User: A glutamate juts from a helix beside a patch of leucine and methionine on my target, a bacterial YggS family pyridoxal phosphate-dependent enzyme. What does a nanobody need at this site?

Target: MQEARAKIPLLPSHLRWHFIGHLQKNKIRHALPLFEMIHSVDSLGLAQAIDRIAQEDGLHLRILLEVNVAGEGSKFGFKTTTLRAELESLLMLSRLSIEGLMCIPPLAEEPEASRRYFVELRELRDAIEKEFQVKLPQLSMGMTNDYSVAVEEGATLVRVGTAIFGERRRRNTD

Starting nanobody: QVQLQESGGGLVQAGGSLRLSCAASGNSYRIYVMGWYRQAPGKEREFVAAISRSGNTKYADSVKGRFTISRDNAKNTVYLQMNSLKPEDTAVYYCASNNGRYWGQGTQVTVSS

A model of the two together, with the target as the first chain:
Amino acid sequence: MQEARAKIPLLPSHLRWHFIGHLQKNKIRHALPLFEMIHSVDSLGLAQAIDRIAQEDGLHLRILLEVNVAGEGSKFGFKTTTLRAELESLLMLSRLSIEGLMCIPPLAEEPEASRRYFVELRELRDAIEKEFQVKLPQLSMGMTNDYSVAVEEGATLVRVGTAIFGERRRRNTD
Amino acid sequence: QVQLQESGGGLVQAGGSLRLSCAASGNSYRIYVMGWYRQAPGKEREFVAAISRSGNTKYADSVKGRFTISRDNAKNTVYLQMNSLKPEDTAVYYCASNNGRYWGQGTQVTVSS
């Protein structure tokens, strides 16, 4: 977040910035004008906070919903049952465009070990589209070591940002 | 695959009322959220009201207390009752579903002073 605030003015203006890290509620107002899309929306409470600040500041935001495909091993991301139960409330938020889903599966030595998580995310997206009659075109999944597997399973956005910003916070380091 | 058709727009004097309707057809049994947006000339499209399949509602601050959204799930129709209309309410009103995945063609509401 603070690193992005320092770097964005120094970089080419045609770059499209996406926020993937954990977004603390007290940082929302500073993040919203910097990023085209926020991938890490992982609770109704966070989505509601973003919506309220976007309304106050006259913004419309594109978001992805982060899903916890790994289960008990991580504290981030919607559980799938919670996402389905709360999706109607998320769809009621007028300043947010929900464009898809995101996951960060557990780190694995072999890229093929991540495939099942990418399949799970895609299948969840497809089920939600059918059940709620929404269009969710984006699947943000896959990183430097497994993006080829993710693309085979339908990824539309991959994350290879360590070359630009250095080391990123790992999903389960805290 | 979902079609939305608005009706009920027109010309009304300030202080008057109009009721807008939006009928959904096609594969509409899965529309969970329906709502209304409006756009005045030269302005951004703005949110007016929304209603979920379960009856939960949300309103823009500018219309609270004057507008009421309601829904007939059996007819797949949503209504916007607009009371105490002001010239500032003049706009094209669009029915929308599921955060704007489907839009109607719009109906003009003109409030004369």
């Amino acid at each position: 977040m603070q690193e992005a605030r320092a770097k964005i003015p120094l970089l080419p203006s045609h770059l499209r910035w996406h926020f993937i890290g954990h977004l603390q509620k007290n940082k929302i107002r500073h993040a919203l004008p910097l990023f085209e899309m926020i991938h890490s929306v992982d609770s109704l409470g966070l989505a509601q906070a973003i919506d309220r600040i976007a309304q106050e500041d006259g913004l419309h935001l594109r978001i992805l919903l982060e899903v916890n495909v790994a289960g008990e091993g991580s504290k981030f991301g919607f559980k799938t049952t919670t996402l389905r139960a709360e999706l109607e409330s998320l769809l009621m938020l007028s300043r947010l465009s929900i464009e898809g889903l995101m996951c960060i599966p557990p780190l694995a030595e072999e890229p093929e070990a991540s495939r099942r998580y990418f399949v799970e995310l895609r299948e969840l997206r497809d089920a939600i589209e059918k059940e709620f009659q929404v269009k969710l075109p984006q699947l943000s999944m896959g990183m430097t070591n497994d993006y080829s597997v993710a693309v085979e399973e339908g990824a539309t956005l991959v994350r290879v940002g360590t070359a630009i910003f250095g080391e990123r916070r790992r999903r389960n380091t805290d | 695959q979902v079609q939305l058709q608005e009706s009920g727009g027109g010309l009304v004097q300030a202080g008057g009322s109009l009721r807008l309707s939006c009928a959904a057809s096609g594969n509409s049994y899965r529309i969970y959220v329906m709502g209304w947006y409006r756009q005045a000339p030269g302005k951004e499209r703005e949110f007016v009201a929304a209603i979920s399949r379960s009856g939960n509602t949300k309103y823009a601050d500018s219309v609270k207390g004057r507008f009421t959204i309601s829904r007939d799930n059996a007819k797949n129709t949503v209504y916007l009752q607009m009371n105490s209309l002001k010239p500032e309410d003049t706009a094209v009103y669009y029915c929308a579903s599921n955060n704007g995945r489907y839009w109607g063609q719009g109906t003009q509401v003109t409030v004369s002073s």

Reply: Every structure here is predicted, and every binding outcome is inferred from those structures rather than measured. Numbering runs sequentially along each chain, without an antibody scheme.

That glutamate is target E88, which the binder's CDR2 meets through S52 and R53. CDR1 lies against target L91, M92, F132 and Q133, while CDR3 hydrogen bonds to the target backbone at L91 and from F132 to V134.

User: Binder S52 touches target E88 and hydrogen bonds to it. What does S to H at position 52 do?

Reply: Computed binding goes down, so the starting design remains the incumbent, the best so far. The variant cannot be placed reliably on the target. Perhaps the ring is too bulky for the space beside E88.

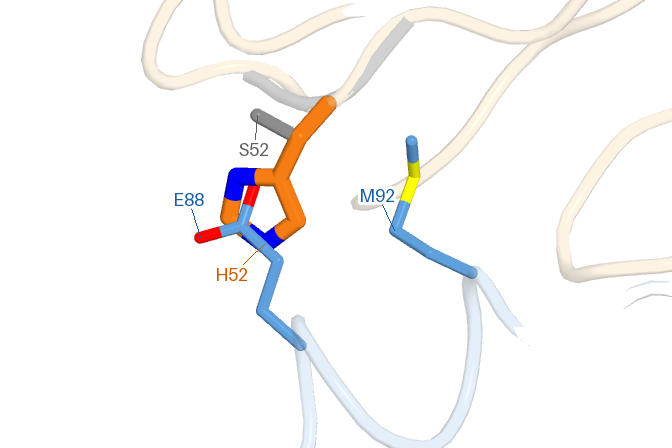
S to H at position 52, overlaid on the earlier pose, with the old side chain gray, the new one orange and target E88 and M92 blue. Only one of the repeated predictions is pictured each time, with dashes for its possible hydrogen bonds; a bond that most other predictions lack is treated as absent in the text.

User: Binder N27 grazes target Q133, and N99 hydrogen bonds to the backbone of target L91. What about N to G at position 27 with N to F at position 99?

Reply: The pair is computed to be unfavorable and is dropped. No convincing binding arrangement emerges. A phenyl ring cannot replace asparagine's hydrogen bond, but this variant alone cannot assign blame to either mutation.

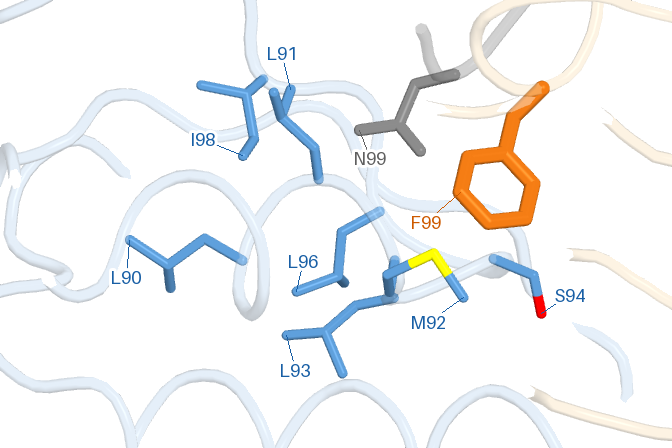
N to F at position 99, near target L91, L93 and L96.

User: In CDR3, R101 lies against target V134 and K135, bonding to the V134 backbone. How does R to Q at position 101 fare?

Reply: It is predicted to bind more tightly and becomes the incumbent. Q101 rests on target K135 and hydrogen bonds to its backbone. Elsewhere, binder Y32 and S54 gain hydrogen bonds with target E131 and E88, respectively. A neutral amide probably helps by bonding without putting a positive charge beside the lysine.

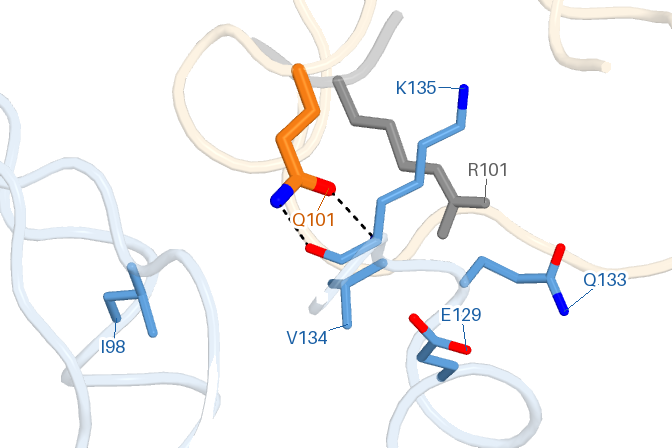
R to Q at position 101, beside target V134 and K135.

User: Given that bond to target K135, what about Q to L at position 101?

Reply: That is a predicted loss, and Q101 stays. Leucine still touches K135, but the hydrogen bond disappears, as do those just gained by binder Y32 and S54. Being neutral seems insufficient here without a polar tip.

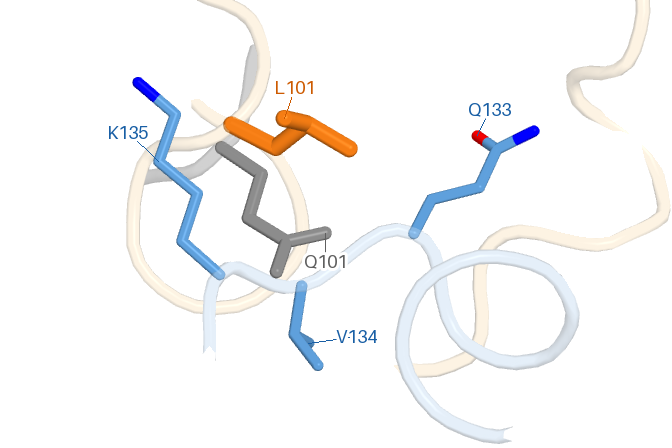
Q to L at position 101 near target V134 and K135, with the old binder overlaid on the new pose.

User: Back at the serine bonded to target E88, what happens with S to N at position 52?

Reply: This variant is predicted to bind more weakly and is set aside. Its placement on the target is uncertain. Asparagine can donate hydrogen bonds too, so the size and geometry of a short hydroxyl side chain may be what matters.

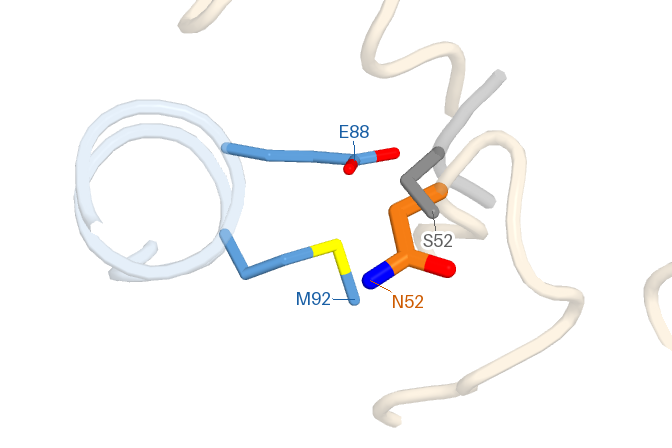
S to N at position 52, beside target E88 and M92.

User: Binder Y102 leans on target K135. What follows from Y to F at position 102?

Reply: Computed binding is about level, so the incumbent stands. Phenylalanine keeps the contact, suggesting that the hydroxyl adds little.

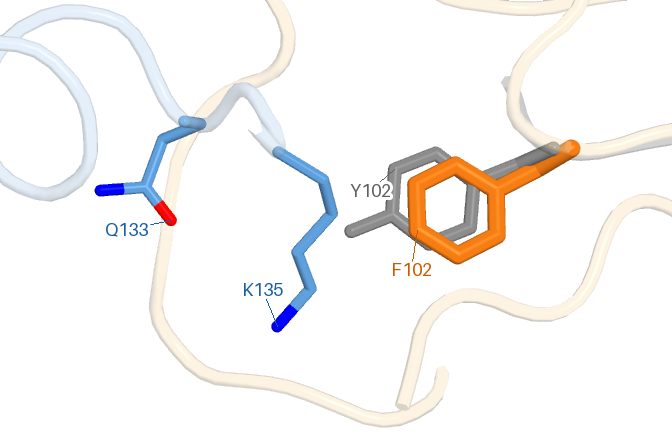
Y to F at position 102, with target Q133 and K135.

User: What about N to G at position 27 alone, where the binder only brushes target Q133?

Reply: Predicted binding hardly moves, and N27 stays. Glycine also just brushes Q133. Binder V2 gains contact with that residue, while binder S52 loses its hydrogen bond to target E88, among other shifts. This points to F99 as the likelier problem in the earlier pair, although that variant still had R101.

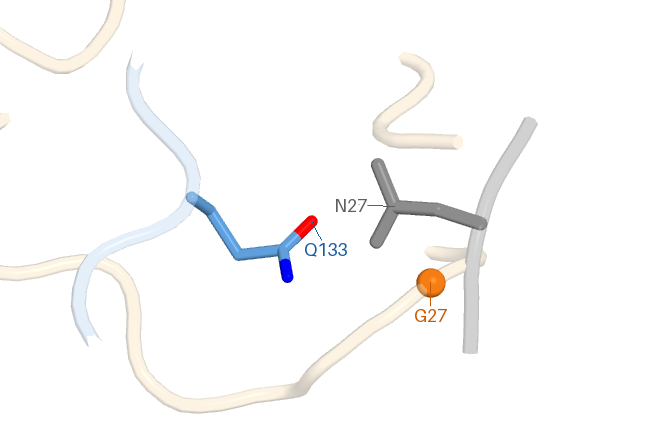
N to G at position 27, near target Q133.

User: In CDR1, Y29 rests against target Q133. What does Y to F at position 29 give?

Reply: There is no clear predicted change, and the mutation is not kept. F29 has no lasting contact with the target, so the original one seems dispensable.

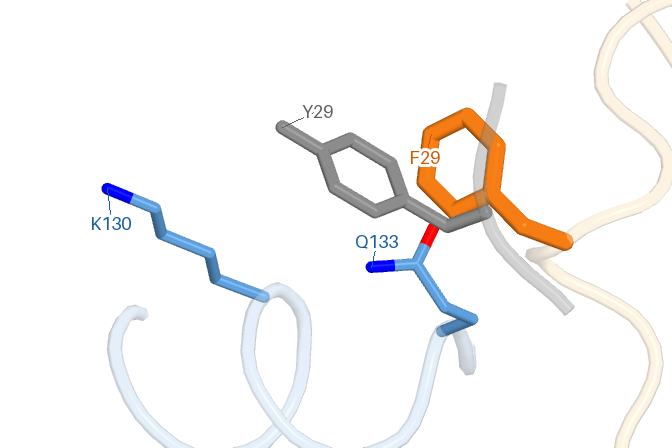
Y to F at position 29, with target K130 and Q133.

User: And Y to K at position 102, replacing the ring against target K135?

Reply: Computed binding is much the same, leaving Y102 in place. The new lysine makes no stable contact, while binder N98 and N99 gain backbone hydrogen bonds to the target and Y32 loses one. Either the ring matters little or these shifts offset its removal.

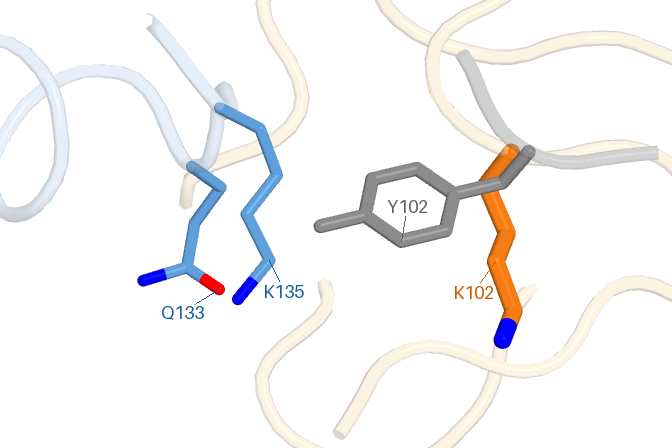
Y to K at position 102, near target Q133 and K135.

User: Binder Y32 lies against target E131 and F132 and bonds to the E131 backbone. What about Y to T at position 32?

Reply: Computed binding goes up, and T32 joins Q101 in the incumbent. Threonine touches target E88 and L91 and hydrogen bonds to the F132 backbone. Binder S52 also gains contact with target M92, and binder N99 bonds to the L91 backbone. The smaller side chain plausibly lets the loops settle closer to the helix.

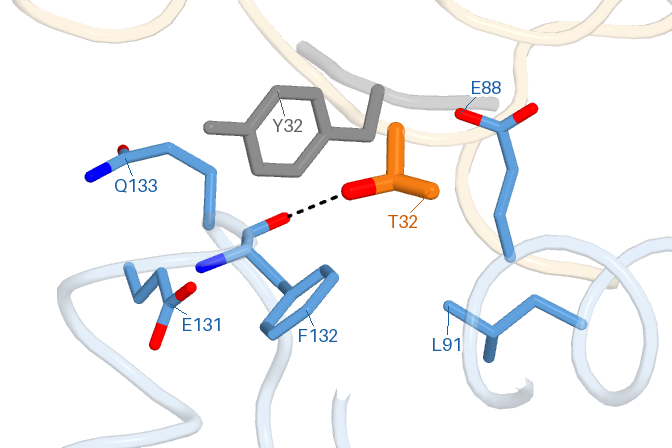
Y to T at position 32, among target E88, L91, E131 and F132.

User: Binder N98 bonds to the backbone of target Q133 and touches V134, while Y102 meets target K135. What about N to R at position 98 with Y to P at position 102?

Reply: Together they give a predicted loss, so neither is kept. R98 bonds to the backbone of target L91, L93 and L96, but P102 makes no lasting contact, and binder N99 and Q101 lose their bonds to the target backbone. Arginine may displace its neighbors, or proline may distort the loop; the two effects cannot be separated.

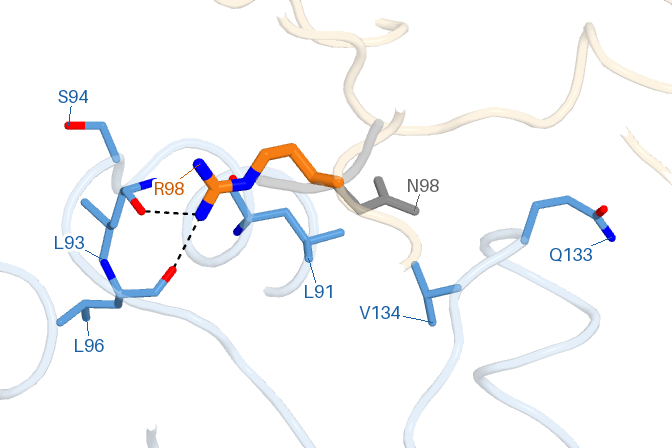
N to R at position 98, with target L91, L93, L96, Q133 and V134.

User: Binder G100 has no consistent contact with the target. What does G to R at position 100 do?

Reply: The mutation is computed to be favorable and enters the incumbent. R100 lies against target S94 and hydrogen bonds to the backbone of L93 and L96. Binder N99 trades its bonds to target L91 and L93 for packing against L91 and S97. Arginine's long donor side chain suits exposed loop carbonyls, and from here it apparently reaches them without disturbing binder Q101.

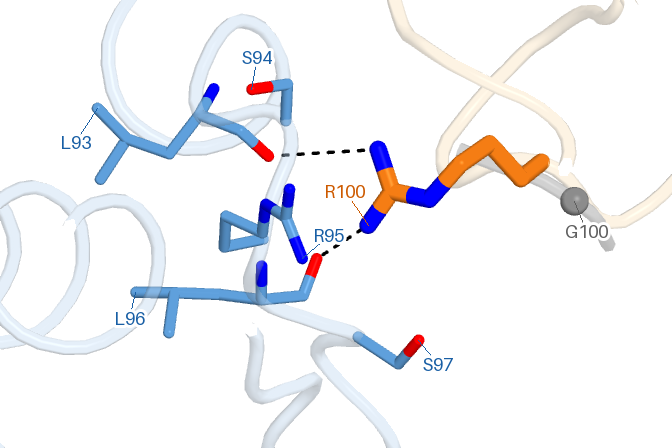
G to R at position 100, beside target L93, S94 and L96.

User: Binder S52 now bonds to target E88 and touches M92, and N98 bonds to the backbone of target F132 and Q133. What about S to T at position 52 with N to A at position 98?

Reply: This is a predicted gain, and both are carried forward. T52 keeps serine's contacts, while A98 gives up the hydrogen bonds and sits against target V134. Binder R53 gains a salt bridge with target E88 and a bond to the E131 backbone, though binder T32 and V33 lose some packing. Threonine preserves the short hydroxyl, and alanine may suit its nonpolar neighbor, but neither can be credited alone.

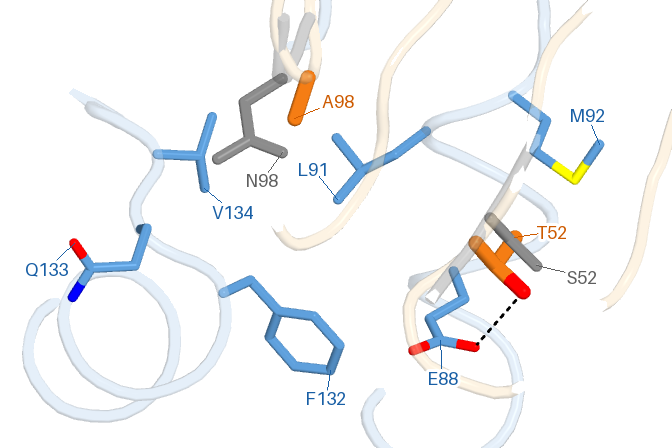
S to T at position 52 and N to A at position 98, with target E88, M92, F132, Q133 and V134.

User: In CDR2, N56 only skims target M92. How does N to V at position 56 compare?

Reply: It is essentially a predicted tie, so N56 remains. Valine also scarcely reaches M92, probably too distant for its nonpolar surface to help.

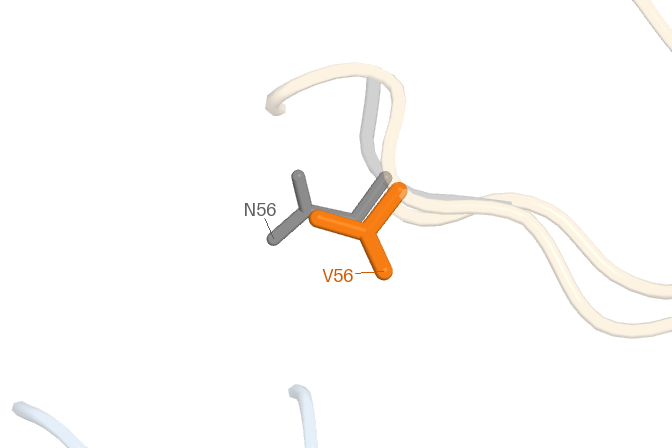
N to V at position 56, with no target residue close enough to draw.

User: Binder S54 hydrogen bonds to target E88. What about S to K at position 54?

Reply: Computed binding holds roughly steady, and the incumbent keeps S54. Despite its opposite charge, lysine only grazes E88. Added packing from binder V33, A50 and R53 may make up for the lost bond.

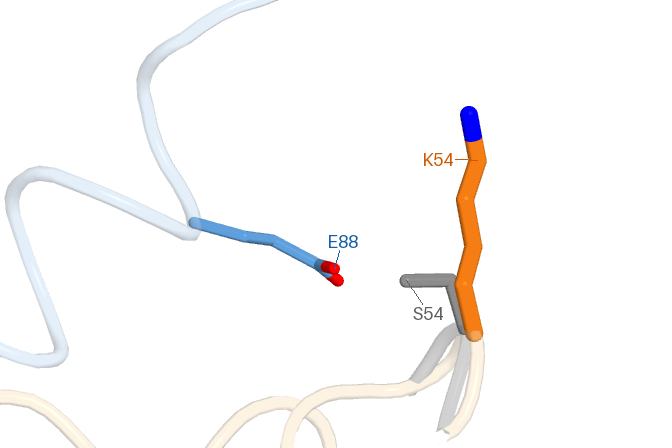
S to K at position 54, near target E88.

User: Which design is best overall?

Reply: The incumbent carries Y to T at position 32, S to T at position 52, N to A at position 98, G to R at position 100 and R to Q at position 101. It is predicted to bind far more tightly than the start, with a confidently modelled interface.

Its sequence: QVQLQESGGGLVQAGGSLRLSCAASGNSYRITVMGWYRQAPGKEREFVAAITRSGNTKYADSVKGRFTISRDNAKNTVYLQMNSLKPEDTAVYYCASANRQYWGQGTQVTVSS

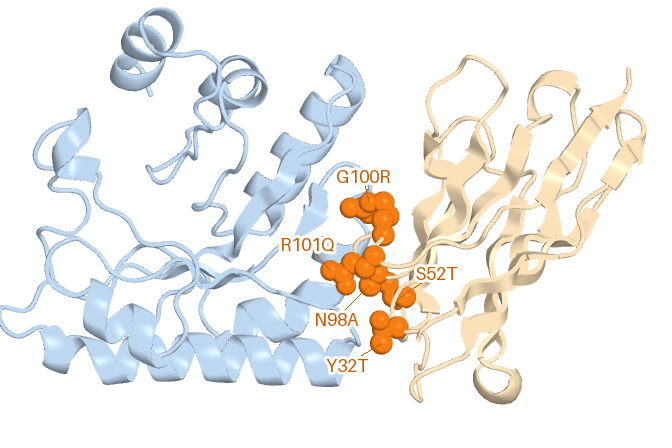
The whole final complex, with the target pale blue, the binder pale orange and side chains that differ from the start as orange spheres.

User: So what does this target want from a binder?

Reply: The predictions favor compact residues against the helices and hydrogen bond donors along the exposed backbone. Around target E88, that means a short hydroxyl side chain at binder position 52, with R53 supplying a salt bridge. Threonine at binder position 32 reaches the backbone of target F132. In CDR3, they favor arginine at 100 for the backbone of target L93 and L96, and neutral, polar glutamine at 101 for that of K135. Alanine at 98 fits against target V134, though its support comes only in combination with T52.

They argue against histidine or asparagine at binder position 52, leucine or arginine at 101, probably phenylalanine at 99, and arginine at 98 paired with proline at 102. The single mutations at 27, 29, 54, 56 and 102 leave computed binding about the same, so positions 32, 52 and 98 to 101 deserve the most care.